The starting design is an antibody Fv that sits against the SH2 domain of the human tyrosine kinase ITK/TSK. Every structure and binding outcome here is a computed prediction, and none has been measured in an assay.

Target: WYNKSISRDKAEKLLLDTGKEGAFMVRDSRTAGTYTVSVFTKAVVSENNPCIKHYHIKETNDNPKRYYVAEKYVFDSIPLLINYHQHNGGGLVTRLRYPV

Starting design: VH: QVQLVQSGAEVKKPGASVKVSCKASGYTFTDHFMNWVRQATGQGLEWMGWMDLRWDETGYAQKFQGRVTMTRNTSISTAYMELSSLRSEDTAVYYCARDPGGAADEDEDDEEVWGQGTTVTVSS VL: QSVLTQPPSVSAAPGQKVTISCSGSSSNIGNNFVYWYQQLPGTAPKLLIYSNNERPSGIPDRFSGSKSGTSATLGITGLQTGDEADYYCGTDDGGRPYVRVFGGGTKLTVL

Predicted structure:
């Protein structure tokens, strides 16, 4: 599910081309060393609710640091974060069903 | 912009229930969690619970477990908090507030807003 | 008794700096995110700091937050008379699902 060096626009195209609810990838964010989860949903498309959601994977100030997209669901690693959100909504628009 | 508008003041007798509404506008209602907080006159803030408005998941403070129910109607972007078996100690201002810690699109602002508050008075 | 301990009051002169402490435990501040709220007299609370040290849009940078171990601190520089308010820390407590706890509040007086 990790797509290194893919742009936001290319990620959107790949996910849209799947047409599958919950098609997702992890990609590099604009800020080096950080990551984004991009997911396709068939929900209503609008300026405030597009069919591709891009969630920045945030880091805690803990030592060692932990990872999250929603503060109520924090994980020791990005793979654990992805595995949780594949099985649970956890504040996301949809579950991360289909790795691209 | 982001706005939370709550229902009007309520006067209740002990043993009754109250249901406070909180209508959201200016954002996608289900993209954010909602908190409910109350404050008695001259007292501090007391957290009652939170709700995931998309997945219908709730967490209630232990003090209110069994008496509080949080629901929503996504078609009208409205959250509800119902408190049953009211006592005089439940006299307070009740607030809804959008939780800033939910999963937000990387381009979205991290704005939080509180409702204006709903005064609930419990007296005989 | 609040789970999070704050001083009941602090005071400082206009233009000065003040800090407000918030003491908790590993099950709350130690492992979770700290928020700070300002409540002006007769108004709803307003978020000042979220996620330990992040400021919402519209909050000036003279408000700052920090966290160390099981303690958090709100810093306010360049004090103004309009900063006279009650200040609350808040955080999640326990595991999933989290419950939220607040401190008892600190009354800031600007003299």
């Amino acid at each position: 599910w990790y797509n290194k060096s893919i742009s936001r626009d290319k990620a959107e195209k790949l996910l849209l081309d799947t047409g599958k609810e919950g098609a997702f990838m992890v990609r590099d964010s604009r800020t080096a060393g950080t990551y984004t989860v991009s997911v396709f949903t068939k929900a209503v498309v609008s300026e405030n609710n597009p069919c591709i959601k891009h969630y920045h994977i945030k880091e805690t100030n803990d030592n060692p640091k932990r990872y999250y997209v929603a503060e109520k669901y924090v994980f020791d690693s990005i793979p654990l974060l992805i595995n949780y959100h594949q099985h649970n909504g956890g504040g996301l628009v949809t579950r991360l069903r289909y790795p691209v | 912009q982001v706005q939370l508008v709550q229902s009007g003041a309520e006067v209740k007798k002990p043993g009754a229930s109250v249901k406070v509404s909180c209508k959201a506008s200016g954002y996608t209602f289900t993209d954010h969690f909602m908190n409910w907080v109350r404050q008695a006159t001259g007292q501090g803030l007391e957290w009652m619970g939170w709700m995931d408005l998309r997945w219908d998941e709730t967490g209630y403070a232990q003090k209110f477990q069994g008496r509080v129910t949080m629901t929503r109607n996504t078609s009208i972007s409205t959250a509800y908090m119902e408190l049953s078996s009211l006592r005089s100690e439940d006299t307070a201002v009740y607030y809804c507030a959008r939780d800033p810690g939910g999963a937000a699109d990387e381009d979205e602002d991290d704005e939080e807003v509180w409702g204006q508050g709903t005064t609930v008075t419990v007296s005989s | 008794q609040s789970v999070l301990t704050q001083p009941p009051s602090v005071s400082a002169a206009p233009g000065q700096k003040v800090t407000i402490s918030c003491s908790g435990s590993s099950s709350n501040i130690g492992n979770n995110f700290v928020y700070w709220y300002q409540q002006l007299p007769g108004t709803a609370p307003k978020l000042l700091i979220y996620s330990n040290n992040e400021r919402p849009s519209g909050i000036p940078d003279r408000f700052s937050g920090s966290k160390s171990g099981t303690s958090a601190t709100l810093g306010i520089t360049g004090l103004q008379t309009g900063d006279e308010a009650d200040y609350y820390c808040g955080t999640d407590d326990g595991g999933r699902p989290y419950v939220r706890v607040f401190g008892g509040g600190t009354k800031l007086t600007v003299l």

Numbering is sequential along each chain. Binder residues are marked VH or VL, and unmarked residues belong to the target.

The third VH loop lies along a target strand, where VH Glu106 meets a cluster of arginines. The second VH loop covers the stretch from Gly89 to Arg95, and both chains gather around Glu71 and Lys72.

## Mutant 1

VH E106Y replaces a glutamate salt-bridged to Arg8, Arg27 and Arg30. VL F33V removes a ring resting on Tyr68 and Glu71, and VL N32W changes a residue without steady contacts. With these substitutions, predicted affinity falls. The binder has no reliable placement, plausibly because tyrosine cannot balance the arginines' charge.

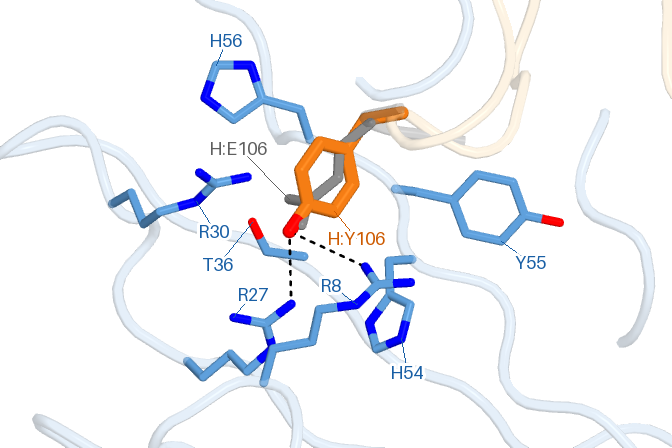
VH E106Y near Arg8, Arg27 and Arg30, with the old side chain gray, the new one orange and target residues blue. Only one of the repeated predictions is pictured each time, with dashes for its possible hydrogen bonds; a bond that most other predictions lack is treated as absent in the text.

## Mutant 2

VH A104I changes a residue grazing His54 and Tyr55, VH D105S one hydrogen-bonded to the His54 backbone, and VL Y98G one lying against Lys72. In their presence, predicted binding appears greatly enhanced, making this the running best.

VH Ser105 keeps the hydrogen bond, VH Ala103 gains contact with Gly91 and Leu92, and VL Pro97 meets Lys72. Removing the tyrosine may let the loops settle closer, though no single substitution can take the credit.

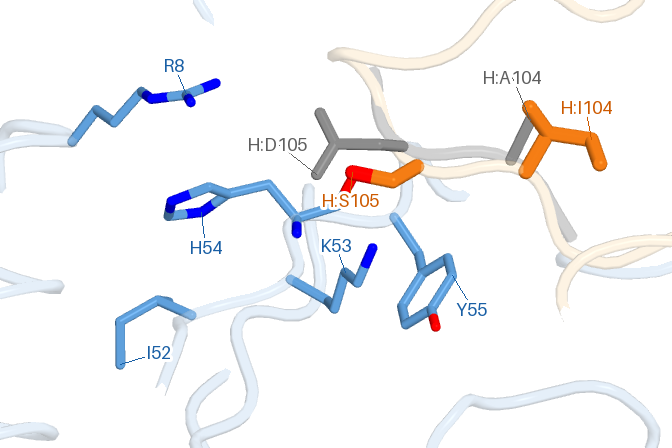
VH D105S and A104I beside Lys53, His54 and Tyr55.

## Mutant 3

VH W55M replaces a tryptophan that covers Gly89 and Thr94 and hydrogen-bonds to the Leu92 backbone. VH G101Y and VL S51Y replace hydrogen-bond partners of Glu71. Introduced together, they give a predicted affinity that is badly compromised. No clear binding mode emerges, perhaps because the tyrosines crowd Glu71.

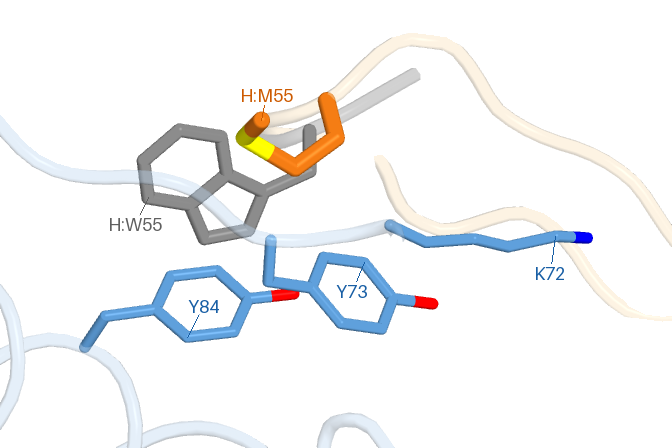
VH W55M with Lys72, Tyr73 and Tyr84, the old binder overlaid on the new pose.

## Mutant 4

VH W55D replaces the same tryptophan, VH D31S a salt-bridge partner of Lys53, and VL P97N a proline touching Lys72 and Tyr73. If you make these changes, predicted binding goes down.

VH Asp55 hydrogen-bonds to the Gly89 and Gly90 backbone, but the Lys53 bridge disappears and packing on Val69, Gly91 and Val93 loosens. The new polar bonds probably cannot repay those losses.

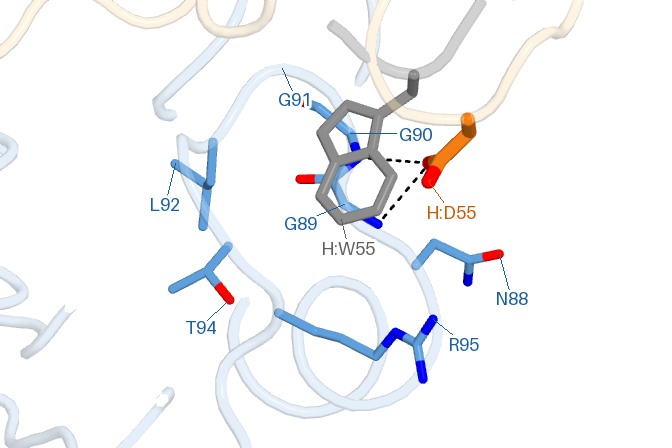
VH W55D beside Gly89, Gly90, Leu92 and Thr94.

## Mutant 5

VL R100Y removes a positive charge near Lys72, while VL E54N and G95S alter residues without steady contacts. Against the running best, they are predicted to leave a slightly better binder, and all are carried forward.

None of the new residues holds the target steadily, but Lys72 switches its salt bridge from VL Asp92 to VH Asp99. Relief of charge repulsion may explain the gain.

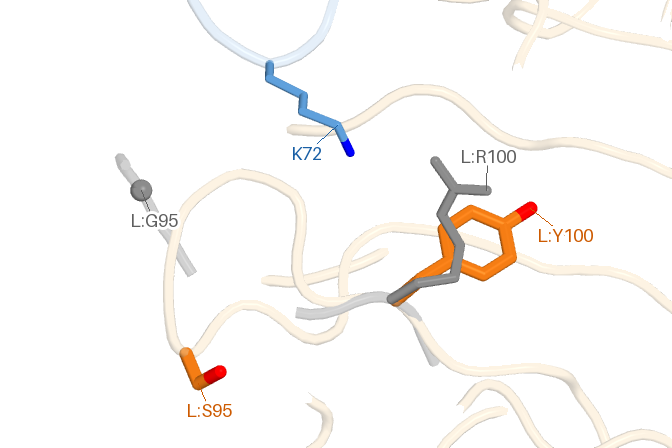
VL R100Y and G95S with Lys72.

## Mutant 6

VH M34I, VH D110N and VL N52S all change residues with no lasting hold on the target. Through these substitutions, computed affinity rises slightly, giving a new running best. The replacements make no steady contacts either, so the interface does not explain the gain.

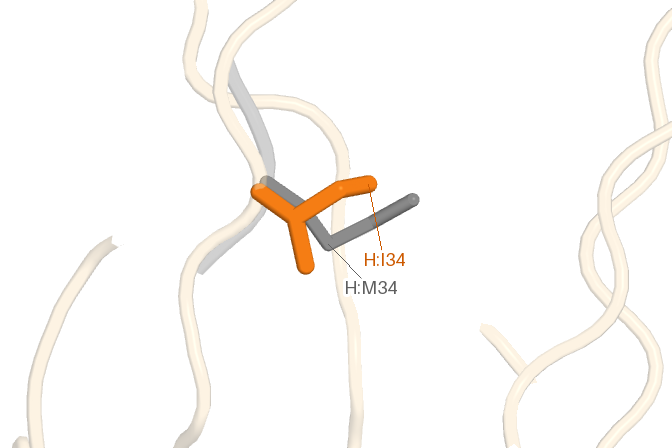
VH M34I, with no target residue close enough to draw.

## Mutant 7

VH W55D again removes the ring over Gly89 and Thr94. VL Y100P replaces a tyrosine brushing Glu71 and Lys72, and VL N32G a residue with no steady partner. With these present, modelled binding appears sharply diminished, and the pose becomes uncertain. Since VH Asp55 allows a defined pose in mutant 4, the proline and glycine may add harm by reshaping the VL loops.

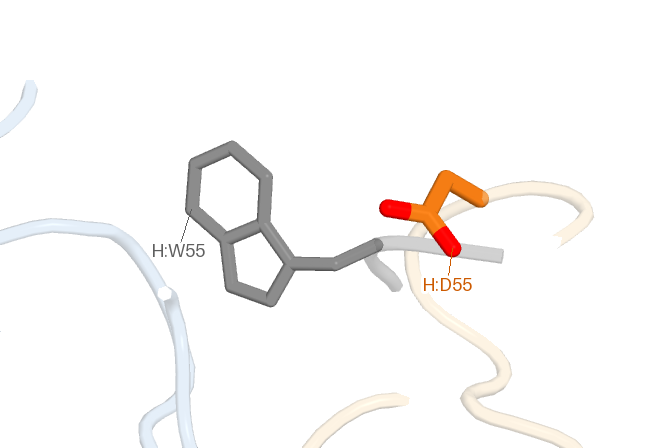
VH W55D, the old binder overlaid on the new pose, with no target residue in drawing range.

## Mutant 8

VH W50Y changes a ring against Lys72, VH D52L an aspartate skimming Gly90 and Gly91, and VH T28N a residue without steady contacts. Together they give an expected affinity that is much poorer.

Yet VH Tyr50 still meets Lys72 and adds a hydrogen bond to Tyr73, while VH Leu52 rests on both glycines. These contacts do not account for the drop.

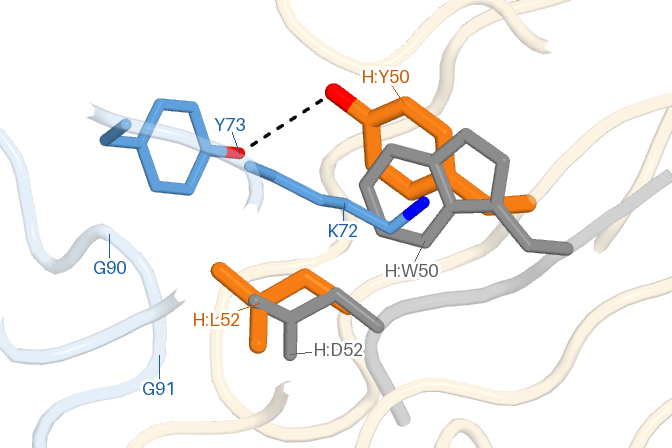
VH W50Y and D52L beside Lys72, Tyr73, Gly90 and Gly91.

## Mutant 9

VH F33Y modifies a ring touching Lys72 and Gly91. VL G98F replaces a glycine whose backbone hydrogen-bonds to Lys72, and VL S95G reverts a position with no steady partner. Make these substitutions and predicted binding goes down.

VH Tyr33 keeps its packing and VL Phe98 leans on Lys72 and Tyr73, but Lys72 loses the backbone bond and trades VH Asp99 for VL Asp92. Bulk at VL 98 may disturb the lysine's surroundings.

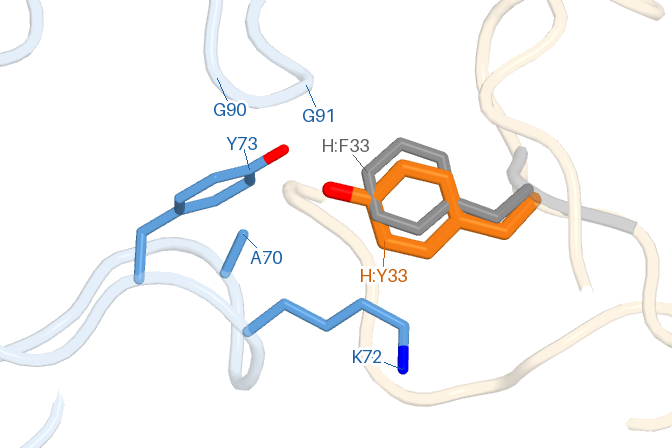
VH F33Y beside Lys72, Tyr73 and Gly91.

## Mutant 10

VH R54L and W55L replace residues hydrogen-bonded to the Leu92 backbone, and VH E106H removes the partner of Arg8 and Arg27. Against the running best, this is predicted to be a far poorer binder. It finds no dependable pose, probably because leucine side chains cannot hydrogen-bond and histidine supplies no negative charge.

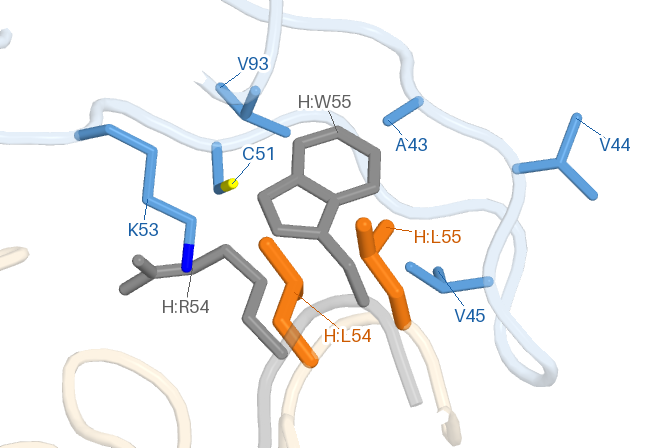
VH W55L and R54L with Val44, Lys53 and Val93, the old binder overlaid on the new pose.

## Mutant 11

VH R54L removes the arginine contacting Leu92 and Val93. VH G102I enlarges a residue grazing Val69 and Ala70, and VH S105Y one skimming Lys53 through Tyr55. With these modifications, predicted affinity falls steeply. The placement is unresolved, and one possible reason is that the third VH loop lacks room for this bulk.

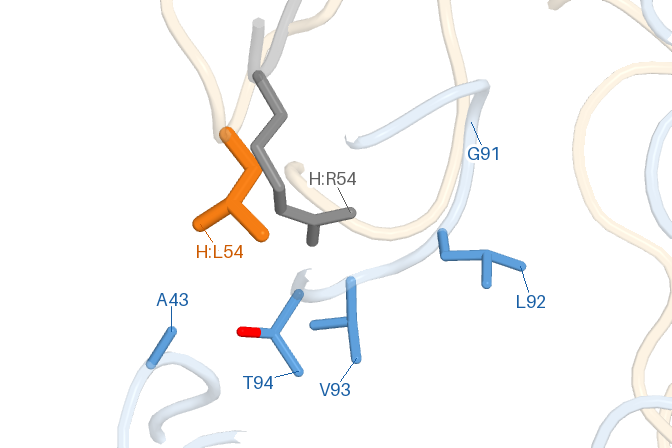
VH R54L near Gly91, Leu92 and Val93.

## Mutant 12

VH E106Q neutralizes the glutamate facing Arg8 and Arg27. VH F33E replaces the ring on Lys72 and Gly91, and VL N31D a residue whose backbone bonds to Arg66. In their presence, computed binding appears greatly diminished, with no trustworthy pose. Glutamine keeps roughly the shape of glutamate, which suggests the charge matters, although the lost ring could be equally responsible.

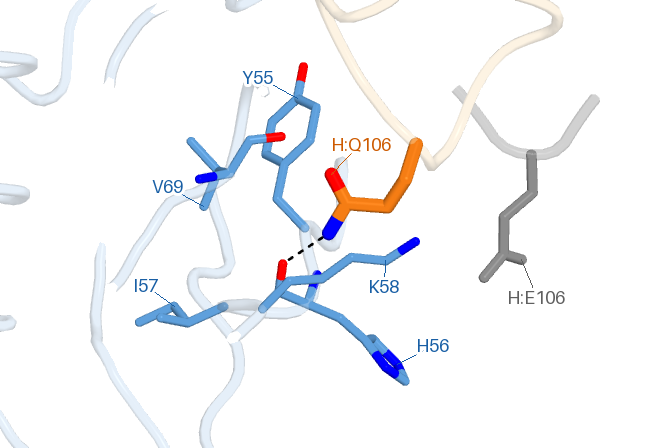
VH E106Q with Tyr55, His56 and Lys58, the old binder overlaid on the new pose.

## Mutant 13

VH E57D shortens a hydrogen-bond partner of Tyr73, VH I104P replaces a residue brushing Tyr55, and VL G98Y replaces the glycine bonded to Lys72. Introduced into the binder, they give a predicted affinity that is severely compromised.

Both hydrogen bonds vanish, although VL Tyr98 lies against Lys72. Aspartate may be too short to bond with Tyr73, and a ring at VL 98 again looks unhelpful.

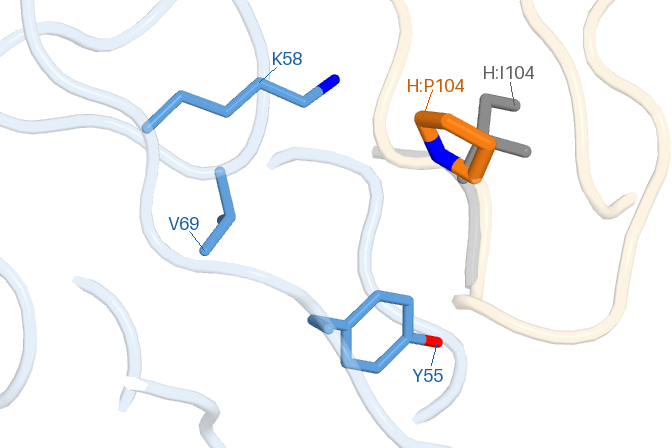
VH I104P beside Tyr55, Lys58 and Val69.

## Mutant 14

VH A103R replaces an alanine tucked among Tyr55, Val69, Gly91 and Leu92. VH G101N and VL Y35K change hydrogen-bond partners of Glu71. If you make these substitutions, predicted binding goes far down.

VH Asn101 and VH Arg103 add hydrogen bonds to the target backbone, but VL Lys35 only grazes Glu71. VH Trp55 and VH Glu57 lose their hydrogen bonds, and VH Asp99 its salt bridge. Fitting arginine into a small, largely nonpolar site may displace the neighbouring loops.

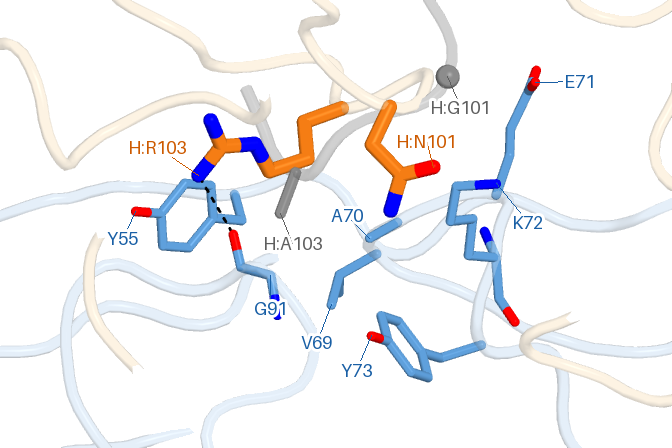
VH A103R and G101N among Tyr55, Val69, Glu71, Lys72 and Gly91.

## The final design

The overall best is mutant 6, predicted to bind far better than the start, with a confidently modelled interface. It carries VH M34I, A104I, D105S and D110N, plus VL N52S, E54N, G95S, Y98G and R100Y.

Final design: VH: QVQLVQSGAEVKKPGASVKVSCKASGYTFTDHFINWVRQATGQGLEWMGWMDLRWDETGYAQKFQGRVTMTRNTSISTAYMELSSLRSEDTAVYYCARDPGGAISEDEDNEEVWGQGTTVTVSS VL: QSVLTQPPSVSAAPGQKVTISCSGSSSNIGNNFVYWYQQLPGTAPKLLIYSSNNRPSGIPDRFSGSKSGTSATLGITGLQTGDEADYYCGTDDGSRPGVYVFGGGTKLTVL

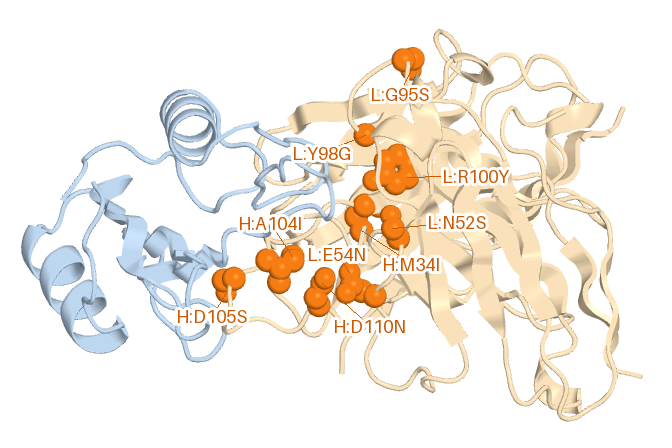
The final complex, with the target pale blue, the binder pale orange and side chains that differ from the start as orange spheres.

## What this target wants

Because the substitutions come in groups, these preferences are inferences. The predictions favor glutamate at VH 106, facing Arg8 and Arg27, and arginine and tryptophan at VH 54 and 55, which combine packing with hydrogen bonds to the Leu92 backbone. They also favor small residues at VH 101 to 103 and 105, where the loop runs close to the target.

Around Glu71, the favored partners are the hydroxyl-bearing VL Tyr35 and VL Ser51. Around Lys72, they are the rings of VH Phe33 and VH Trp50, the acid of VH Asp99 and a glycine at VL 98. The predictions argue against a ring at VL 98, a large charged residue at VH 103 and, more tentatively, a positive charge at VL 100.